# Antibody design review: the NanR HTH domain

The target was the gntR-type HTH domain of the transcriptional repressor NanR from Enterobacter sp.

Target sequence: KKLSDMVEEELEQMIRRQEFAQGEQLPSERELMEFFNVGRPSVREALAALKRKGLVQINNGERARVSMP

Starting Fv, numbered sequentially along each chain: VH: QVQLVESGGGVVRPGRSLRLSCAASGFTFSDSGMNWVRQAPGKGLEWVAYIRSRENSKYYRDSVKGRFTISRDDSKNTLYLQMNSLRTEDTAVYYCARRLKADTGRGFGFHGLDVWGLGTTVTVSS VL: DIVMTQSPLSLSVTPGEPASISCRSSQSNVFFDNNLPLDWYLQKPGHSPQLLIYLASNRYSGVPDRFSGSGSGTEYTLKISRVEAEDVGVYYCMQVGLTSLTFGQGTKLEIK

Predicted complex (target, then binder):
Amino acid sequence: KKLSDMVEEELEQMIRRQEFAQGEQLPSERELMEFFNVGRPSVREALAALKRKGLVQINNGERARVSMP
Amino acid sequence: QVQLVESGGGVVRPGRSLRLSCAASGFTFSDSGMNWVRQAPGKGLEWVAYIRSRENSKYYRDSVKGRFTISRDDSKNTLYLQMNSLRTEDTAVYYCARRLKADTGRGFGFHGLDVWGLGTTVTVSS
Amino acid sequence: DIVMTQSPLSLSVTPGEPASISCRSSQSNVFFDNNLPLDWYLQKPGHSPQLLIYLASNRYSGVPDRFSGSGSGTEYTLKISRVEAEDVGVYYCMQVGLTSLTFGQGTKLEIK
Repeated sequence: KKLSDMVEEELEQMIRRQEFAQGEQLPSERELMEFFNVGRPSVREALAALKRKGLVQINNGERARVSMP
Repeated sequence: QVQLVESGGGVVRPGRSLRLSCAASGFTFSDSGMNWVRQAPGKGLEWVAYIRSRENSKYYRDSVKGRFTISRDDSKNTLYLQMNSLRTEDTAVYYCARRLKADTGRGFGFHGLDVWGLGTTVTVSS
Repeated sequence: DIVMTQSPLSLSVTPGEPASISCRSSQSNVFFDNNLPLDWYLQKPGHSPQLLIYLASNRYSGVPDRFSGSGSGTEYTLKISRVEAEDVGVYYCMQVGLTSLTFGQGTKLEIK
């Protein structure tokens, strides 16, 4: 199981448990790398997957944000 | 010798403000995440706030969001907690605590609070 | 929000006998191989807390080897193989989360 899949799954569970409000920014990529002890590519791949699922939005130069309904 | 010393506690009425300080020595303060943890009389430990090294991110327990502000001045090796709109339930001993920084390969979120100060007492009463 | 529930809330132990304290998490936030960021702390009477165990099972520097931690999923245990008088105090587990920290309610250990 890839590290990015594990990061994606954990972040998805946090979002579904409402640990982050709708529209709230997630921690930075660096904070996620440190918390999960993974490289930046794994974090970016997880965030891209969450974006494809519609769970987060990613704008250039900004931290990922939980999608608005 | 690694040391944390809190100050700024006192007795205040509800609705007032206090600013706590925590002076750090014996380690590279700017490289460490720092926490405030409180303990009400006769009660258990309660995390209050966390600030990442180099002031990148700040996190708070829900009950203090909007009222408390954690900050740091790395040039003075000092951690601060600005407490506004104080309530009786904020009465506690306030500790500052250093997040364990180690090259374990485990990352930031898997480390504990390895150095604690002696605490400073805040009493909020009418 | 995670709730950390400790049991028992107090225990009285004869010197030289073992002691065991459990900590239950309301959520399983295990990311890698059930390696939860869970710590154990001791607060001796009149003192600040001190770190005993981090990452569920790693003894912090200077902590006697009679202290050990284990667990996975939602269940964690601190064991003291032979309780000594200096072990008196309140023991706390603490979950380290992405944006917050959560303590259990504490377990008071006394000597008979």

All structures and binding outcomes here were predicted by computation, not measured.

## Variant 1

This variant put phenylalanine in place of heavy-chain Arg52, tyrosine in place of heavy-chain Arg106, leucine in place of light-chain Asn29 and threonine in place of light-chain Phe32. Arg52 had salt-bridged target Glu34 near like-charged Arg30, while Phe32 had covered target Leu3, Met6, Phe36 and Val38.

It ranked level with the starting design, which remained the reference. In a shifted pose, new hydrogen bonds from heavy-chain Ser53 to target Arg30 may have offset the lost salt bridge and packing.

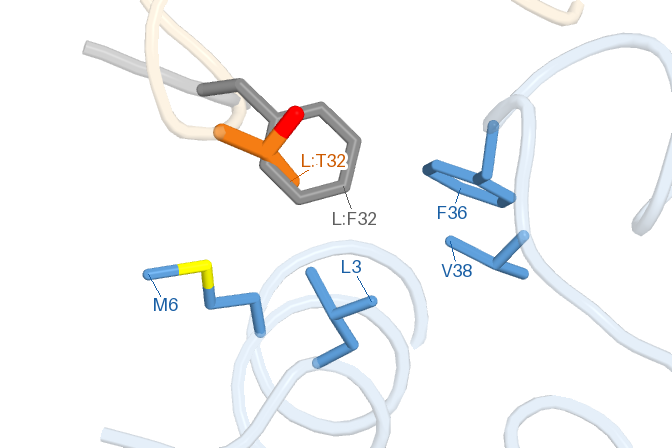
Threonine (orange) in place of light-chain Phe32 (gray), with target Leu3, Met6, Phe36 and Val38 (blue). Each close-up shows one of several predicted models, with close polar atoms joined by dashes; the description keeps to bonds found in a majority of the models.

## Variant 2

Histidine went in place of light-chain Asn29, which had grazed target Glu10. The ranking hardly moved. Histidine hydrogen-bonded to Glu10 and lay against it, without evident benefit.

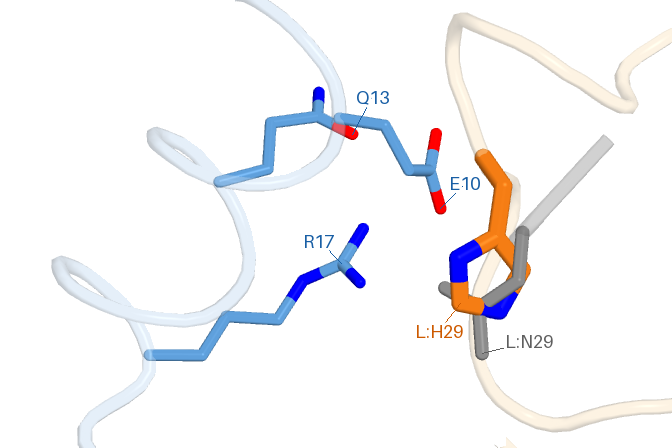
Histidine in place of light-chain Asn29, near target Glu10.

## Variant 3

Methionine was tried in place of light-chain Leu98, which had nestled among target Met14, Phe20, Pro27, Leu32 and Phe35. The mutation was computed to be unfavorable. No reliable pose emerged, so a preference for branched leucine in this hydrophobic patch is only an inference.

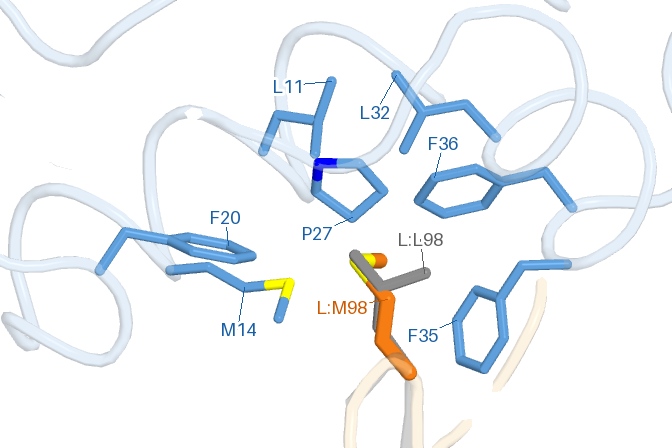
Methionine in place of light-chain Leu98, near target Met14, Phe20 and Phe35.

## Variant 4

Threonine went in place of heavy-chain Ser57, a hydrogen-bond partner of target Glu31. The variant ranked worse. That bond survived, but light-chain Phe32 and Thr99 lost their packing against target Phe36 and Phe20, respectively, perhaps outweighing gains elsewhere.

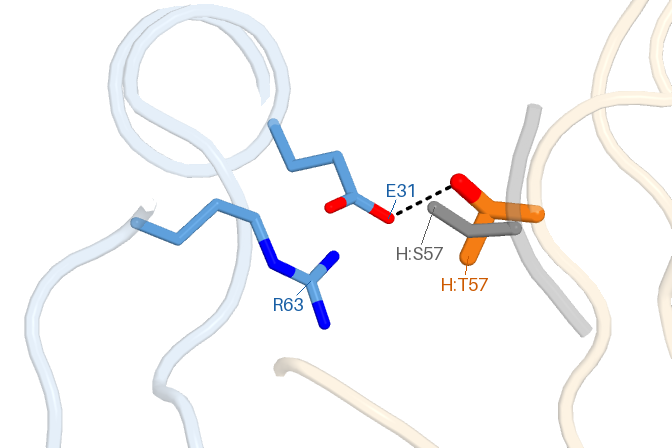
Threonine in place of heavy-chain Ser57, near target Glu31 and Arg63.

## Variant 5

Phenylalanine in place of heavy-chain Arg52, the partner of target Glu34, came with leucine and arginine in place of light-chain Asn29 and Asn35, both largely unengaged. Together they came out behind in the prediction. Arg35 bonded to the backbone of target Phe36, but the pose shifted and light-chain Leu98 lost target Leu32, possibly compounding the missing salt bridge.

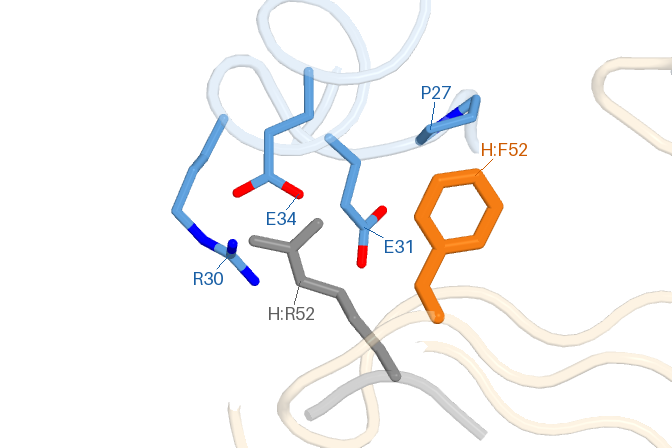
Phenylalanine in place of heavy-chain Arg52, near target Arg30, Glu31 and Glu34.

## Variant 6

The heavy chain took tyrosine in place of Arg106 and threonine in place of Phe108; the light chain, threonine in place of Phe32 and serine in place of Gly97. Phe108 had shared a backbone hydrogen bond with target Glu34.

The combination ranked worse. Tyr106 settled against target Met33 and Asn37 to Gly39 in an altered pose, apparently too little to repay the loss of that bond and of Phe32's packing.

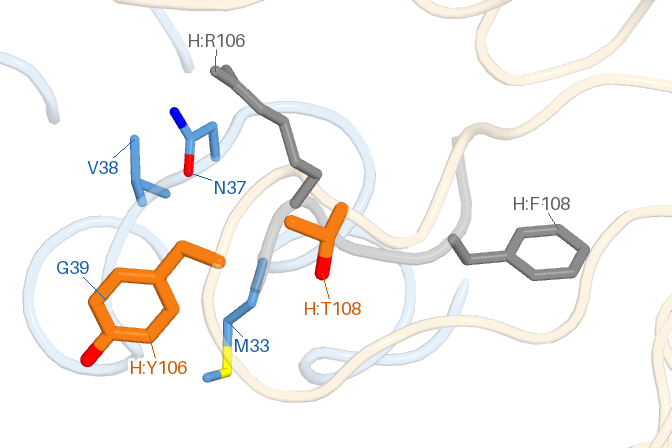
Tyrosine and threonine in place of heavy-chain Arg106 and Phe108, near target Met33 and Asn37, with the old binder overlaid on the new pose.

## Variant 7

Isoleucine and tyrosine went in place of heavy-chain Gly105 and Arg106, with leucine and glycine in place of light-chain Asn29 and Phe32. Only Phe32 had made substantial contact, around target Met6 and Phe36.

The result was roughly a tie. The binder moved, Ile105 reached target Met33, and Tyr106 lay along target Asn37 to Gly39, plausibly compensating for the missing light-chain ring.

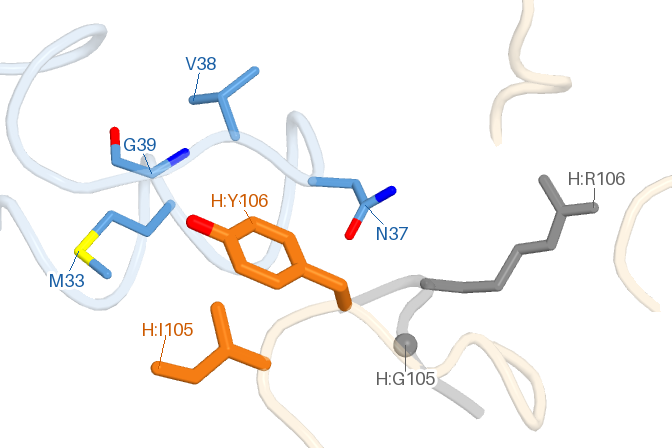
Isoleucine and tyrosine in place of heavy-chain Gly105 and Arg106, near target Met33 and Gly39, with the old binder overlaid on the new pose.

## Variant 8

Tyrosine in place of heavy-chain Arg106, which had brushed target Asn37, accompanied leucine and threonine in place of light-chain Asn29 and Phe32. This set was computed to be unfavorable. As the pose changed, Tyr106 took over Phe32's former site, while light-chain Leu98 and Thr99 lost target Met14 and Phe20, a likely cost.

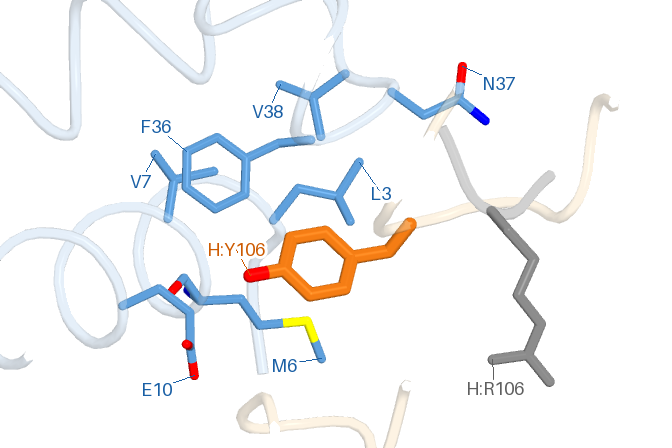
Tyrosine in place of heavy-chain Arg106, near target Leu3, Met6 and Phe36, with the old binder overlaid on the new pose.

## Variant 9

Histidine was put in place of heavy-chain Ser57, which had bonded to target Glu31. It came out behind in the prediction. Although histidine engaged both Glu31 and target Arg63, the binder shifted and light-chain Phe31 left target Phe36. The ring may have been too bulky for the original pose.

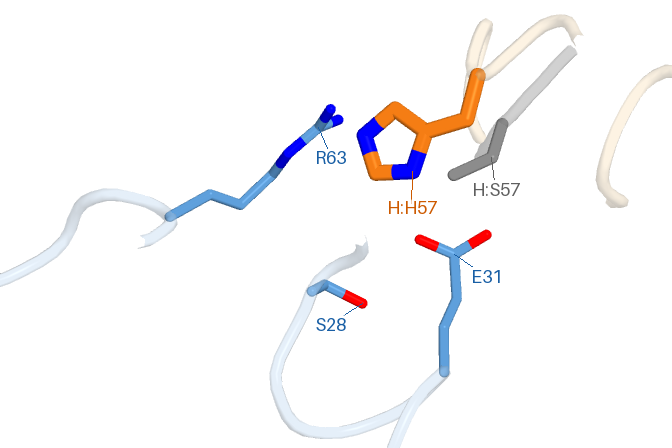
Histidine in place of heavy-chain Ser57, near target Glu31 and Arg63.

## Variant 10

The heavy chain received phenylalanine in place of Arg52, glycine in place of Asn56, tyrosine in place of Arg106 and isoleucine in place of Phe110. Only Arg52 had been well engaged, with target Glu31 and Glu34.

The variant ranked better and became the reference. The backbones of heavy-chain Gly56 and Ser57 bonded to target Glu31, heavy-chain Ser53 bonded to target Arg30, and Ile110 met target Glu34. Glycine's flexibility may have let the loop fit around Glu31, though no mutation was isolated.

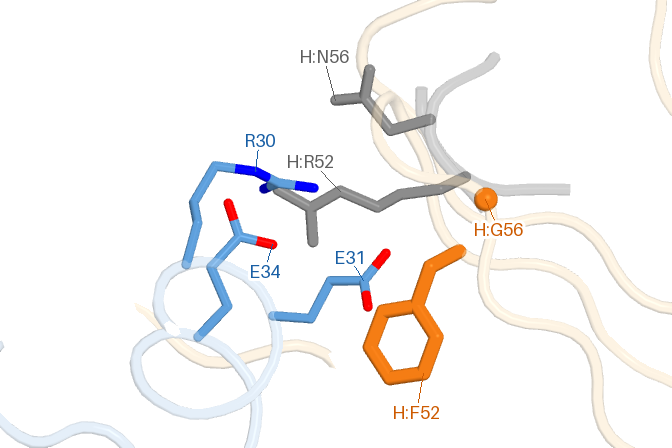
Phenylalanine and glycine in place of heavy-chain Arg52 and Asn56, near target Arg30, Glu31 and Glu34.

## Variant 11

Tyrosine and serine went in place of heavy-chain Arg54 and Phe108, with serine and glutamate in place of light-chain Phe32 and Asp33. Arg54 had rested against like-charged target Arg30, and Phe32 against target Phe36.

The prediction was essentially unchanged. Ser108 bonded to target Asn37 and Tyr54 lay against Arg30 without the like charge, but Phe32's contact and heavy-chain Ser53's bonds to Arg30 disappeared, perhaps cancelling the gains.

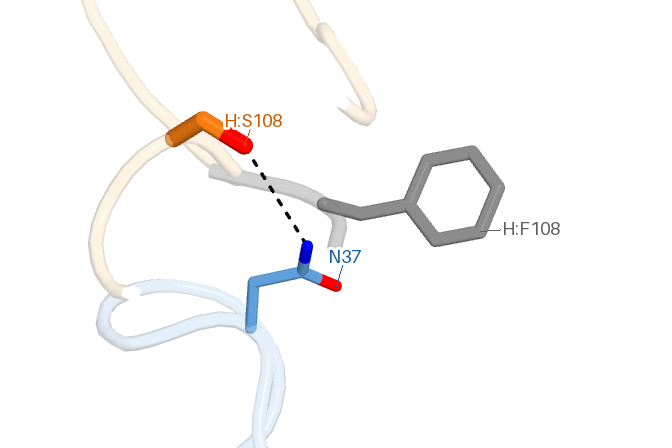
Serine in place of heavy-chain Phe108, near target Asn37, with the old binder overlaid on the new pose.

## Variant 12

Tyrosine was tried in place of heavy-chain Phe52, which had leaned on target Glu31. It ranked worse. The ring kept the same partner, so the contacts did not explain the hydroxyl's cost.

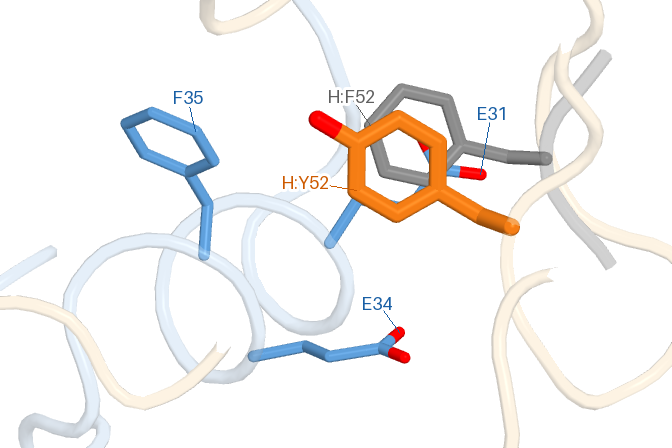
Tyrosine in place of heavy-chain Phe52, near target Glu31, Glu34 and Phe35.

## Variant 13

Threonine again went in place of heavy-chain Ser57, by now bonded to target Glu31 and Arg63. It came out ahead in the prediction and was carried forward. Those bonds persisted, and heavy-chain Glu55 gained contacts with target Ser28 and Glu31. Since this mutation was unfavorable in variant 4, threonine's branching probably suited only the remodelled loop.

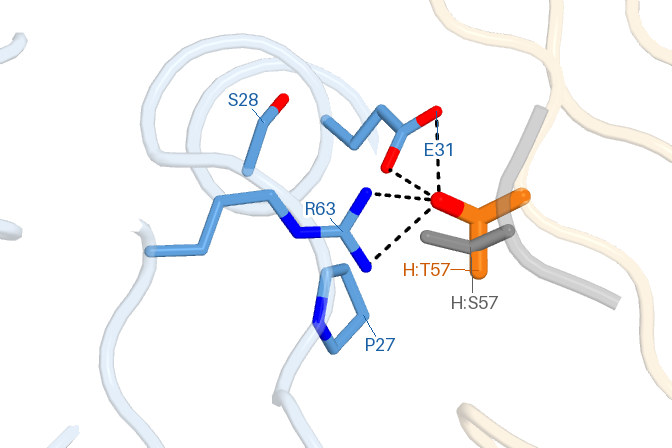
Threonine in place of heavy-chain Ser57, near target Ser28, Glu31 and Arg63.

## Variant 14

Serine was introduced in place of heavy-chain Thr104, which had no lasting target contact. The mutation was computed to be about neutral. Its new hydrogen bond to target Asn37 may have been balanced by bonds lost at target Ser28 and Glu34.

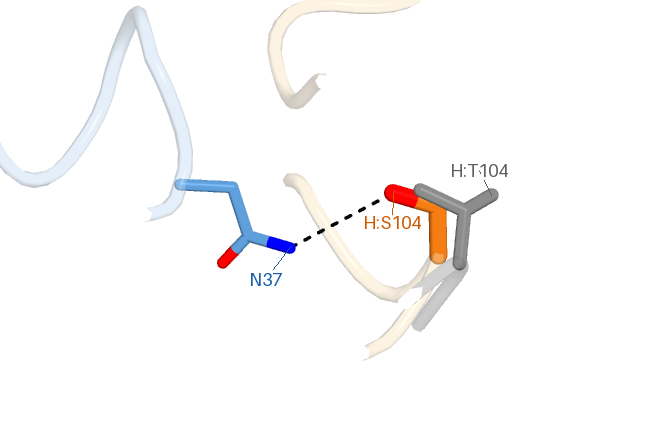
Serine in place of heavy-chain Thr104, near target Asn37.

## Variant 15

Threonine in place of heavy-chain Phe108 joined glutamine and serine in place of light-chain Asn35 and Gly97. Phe108 had rested on target Phe36, and Gly97 had skimmed target Phe35.

Ranking slightly better, this became the reference. The new side chains made little or no contact. Light-chain Gln27 gained packing against target Arg17, a possible source of the small advantage.

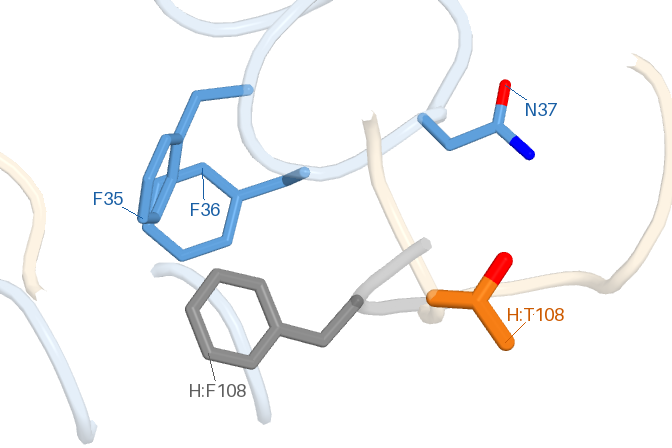
Threonine in place of heavy-chain Phe108, near target Phe36 and Asn37.

## Variant 16

Tyrosine and isoleucine went in place of heavy-chain Arg54 and His111, and serine in place of light-chain Gln27. The old residues had touched target Arg30, Phe35 (faintly) and Arg17, respectively.

The variant came out behind in the prediction. Tyr54 stayed against Arg30, but the other two positions disengaged and heavy-chain Ser53 lost its bonds to Arg30; any of these losses could have contributed.

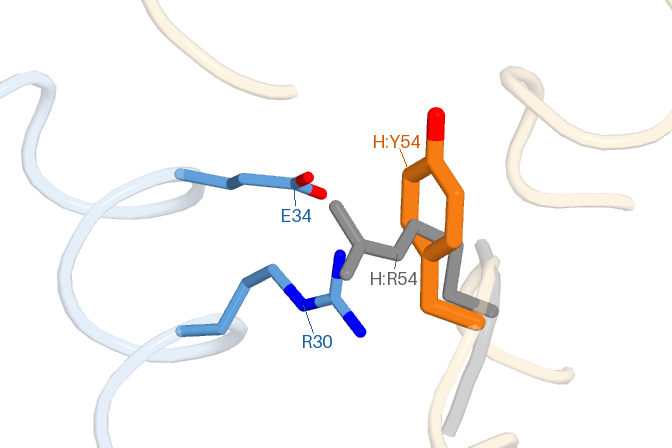
Tyrosine in place of heavy-chain Arg54, near target Arg30 and Glu34.

## Variant 17

Threonine was put in place of light-chain Phe32, whose packing had narrowed to target Met6. The ranking held about steady. Threonine reached both target Leu3 and Met6, suggesting that the ring was dispensable in this background.

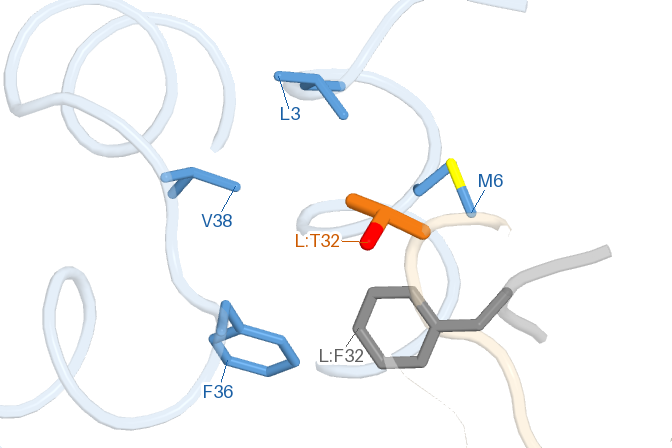
Threonine in place of light-chain Phe32, near target Leu3 and Met6.

## Final design and what the target favors

Variant 15 was the best overall, ranking far better than the start in a confidently predicted pose. It carried heavy-chain Phe52, Gly56, Thr57, Tyr106, Thr108 and Ile110, with light-chain Gln35 and Ser97.

Final sequence: VH: QVQLVESGGGVVRPGRSLRLSCAASGFTFSDSGMNWVRQAPGKGLEWVAYIFSREGTKYYRDSVKGRFTISRDDSKNTLYLQMNSLRTEDTAVYYCARRLKADTGYGTGIHGLDVWGLGTTVTVSS VL: DIVMTQSPLSLSVTPGEPASISCRSSQSNVFFDNQLPLDWYLQKPGHSPQLLIYLASNRYSGVPDRFSGSGSGTEYTLKISRVEAEDVGVYYCMQVSLTSLTFGQGTKLEIK

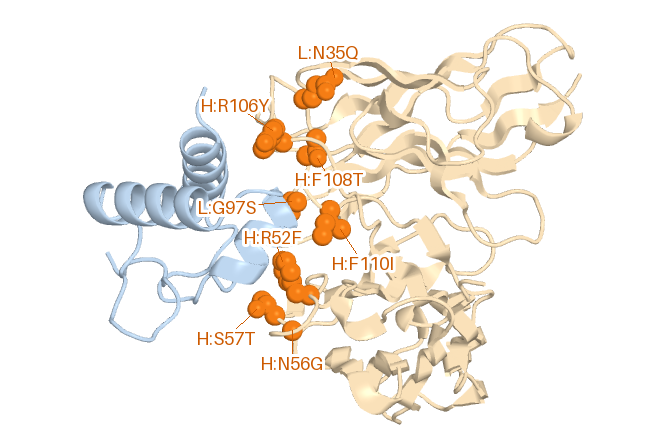
The final complex, with the target pale blue, the binder pale orange and mutated side chains as orange spheres.

The predictions favor a hydrophobic anchor: light-chain Leu98 among target Met14, Phe20, Pro27, Leu32 and Phe35, supported by light-chain Thr99. They also favor a heavy-chain loop that hydrogen-bonds to the target's charged Arg30, Glu31, Glu34 and Arg63. That loop did best with phenylalanine at 52, serine at 53, glycine at 56 and threonine at 57, while its Glu55 salt-bridged target Arg30. Heavy-chain 108 and light-chain 32 tolerated small polar side chains once this loop was remodelled.

The predictions argue against methionine at light-chain 98, tyrosine in place of heavy-chain Phe52, and histidine or threonine at heavy-chain 57 in the original loop. They also disfavored variants that gained contacts elsewhere while loosening the leucine anchor.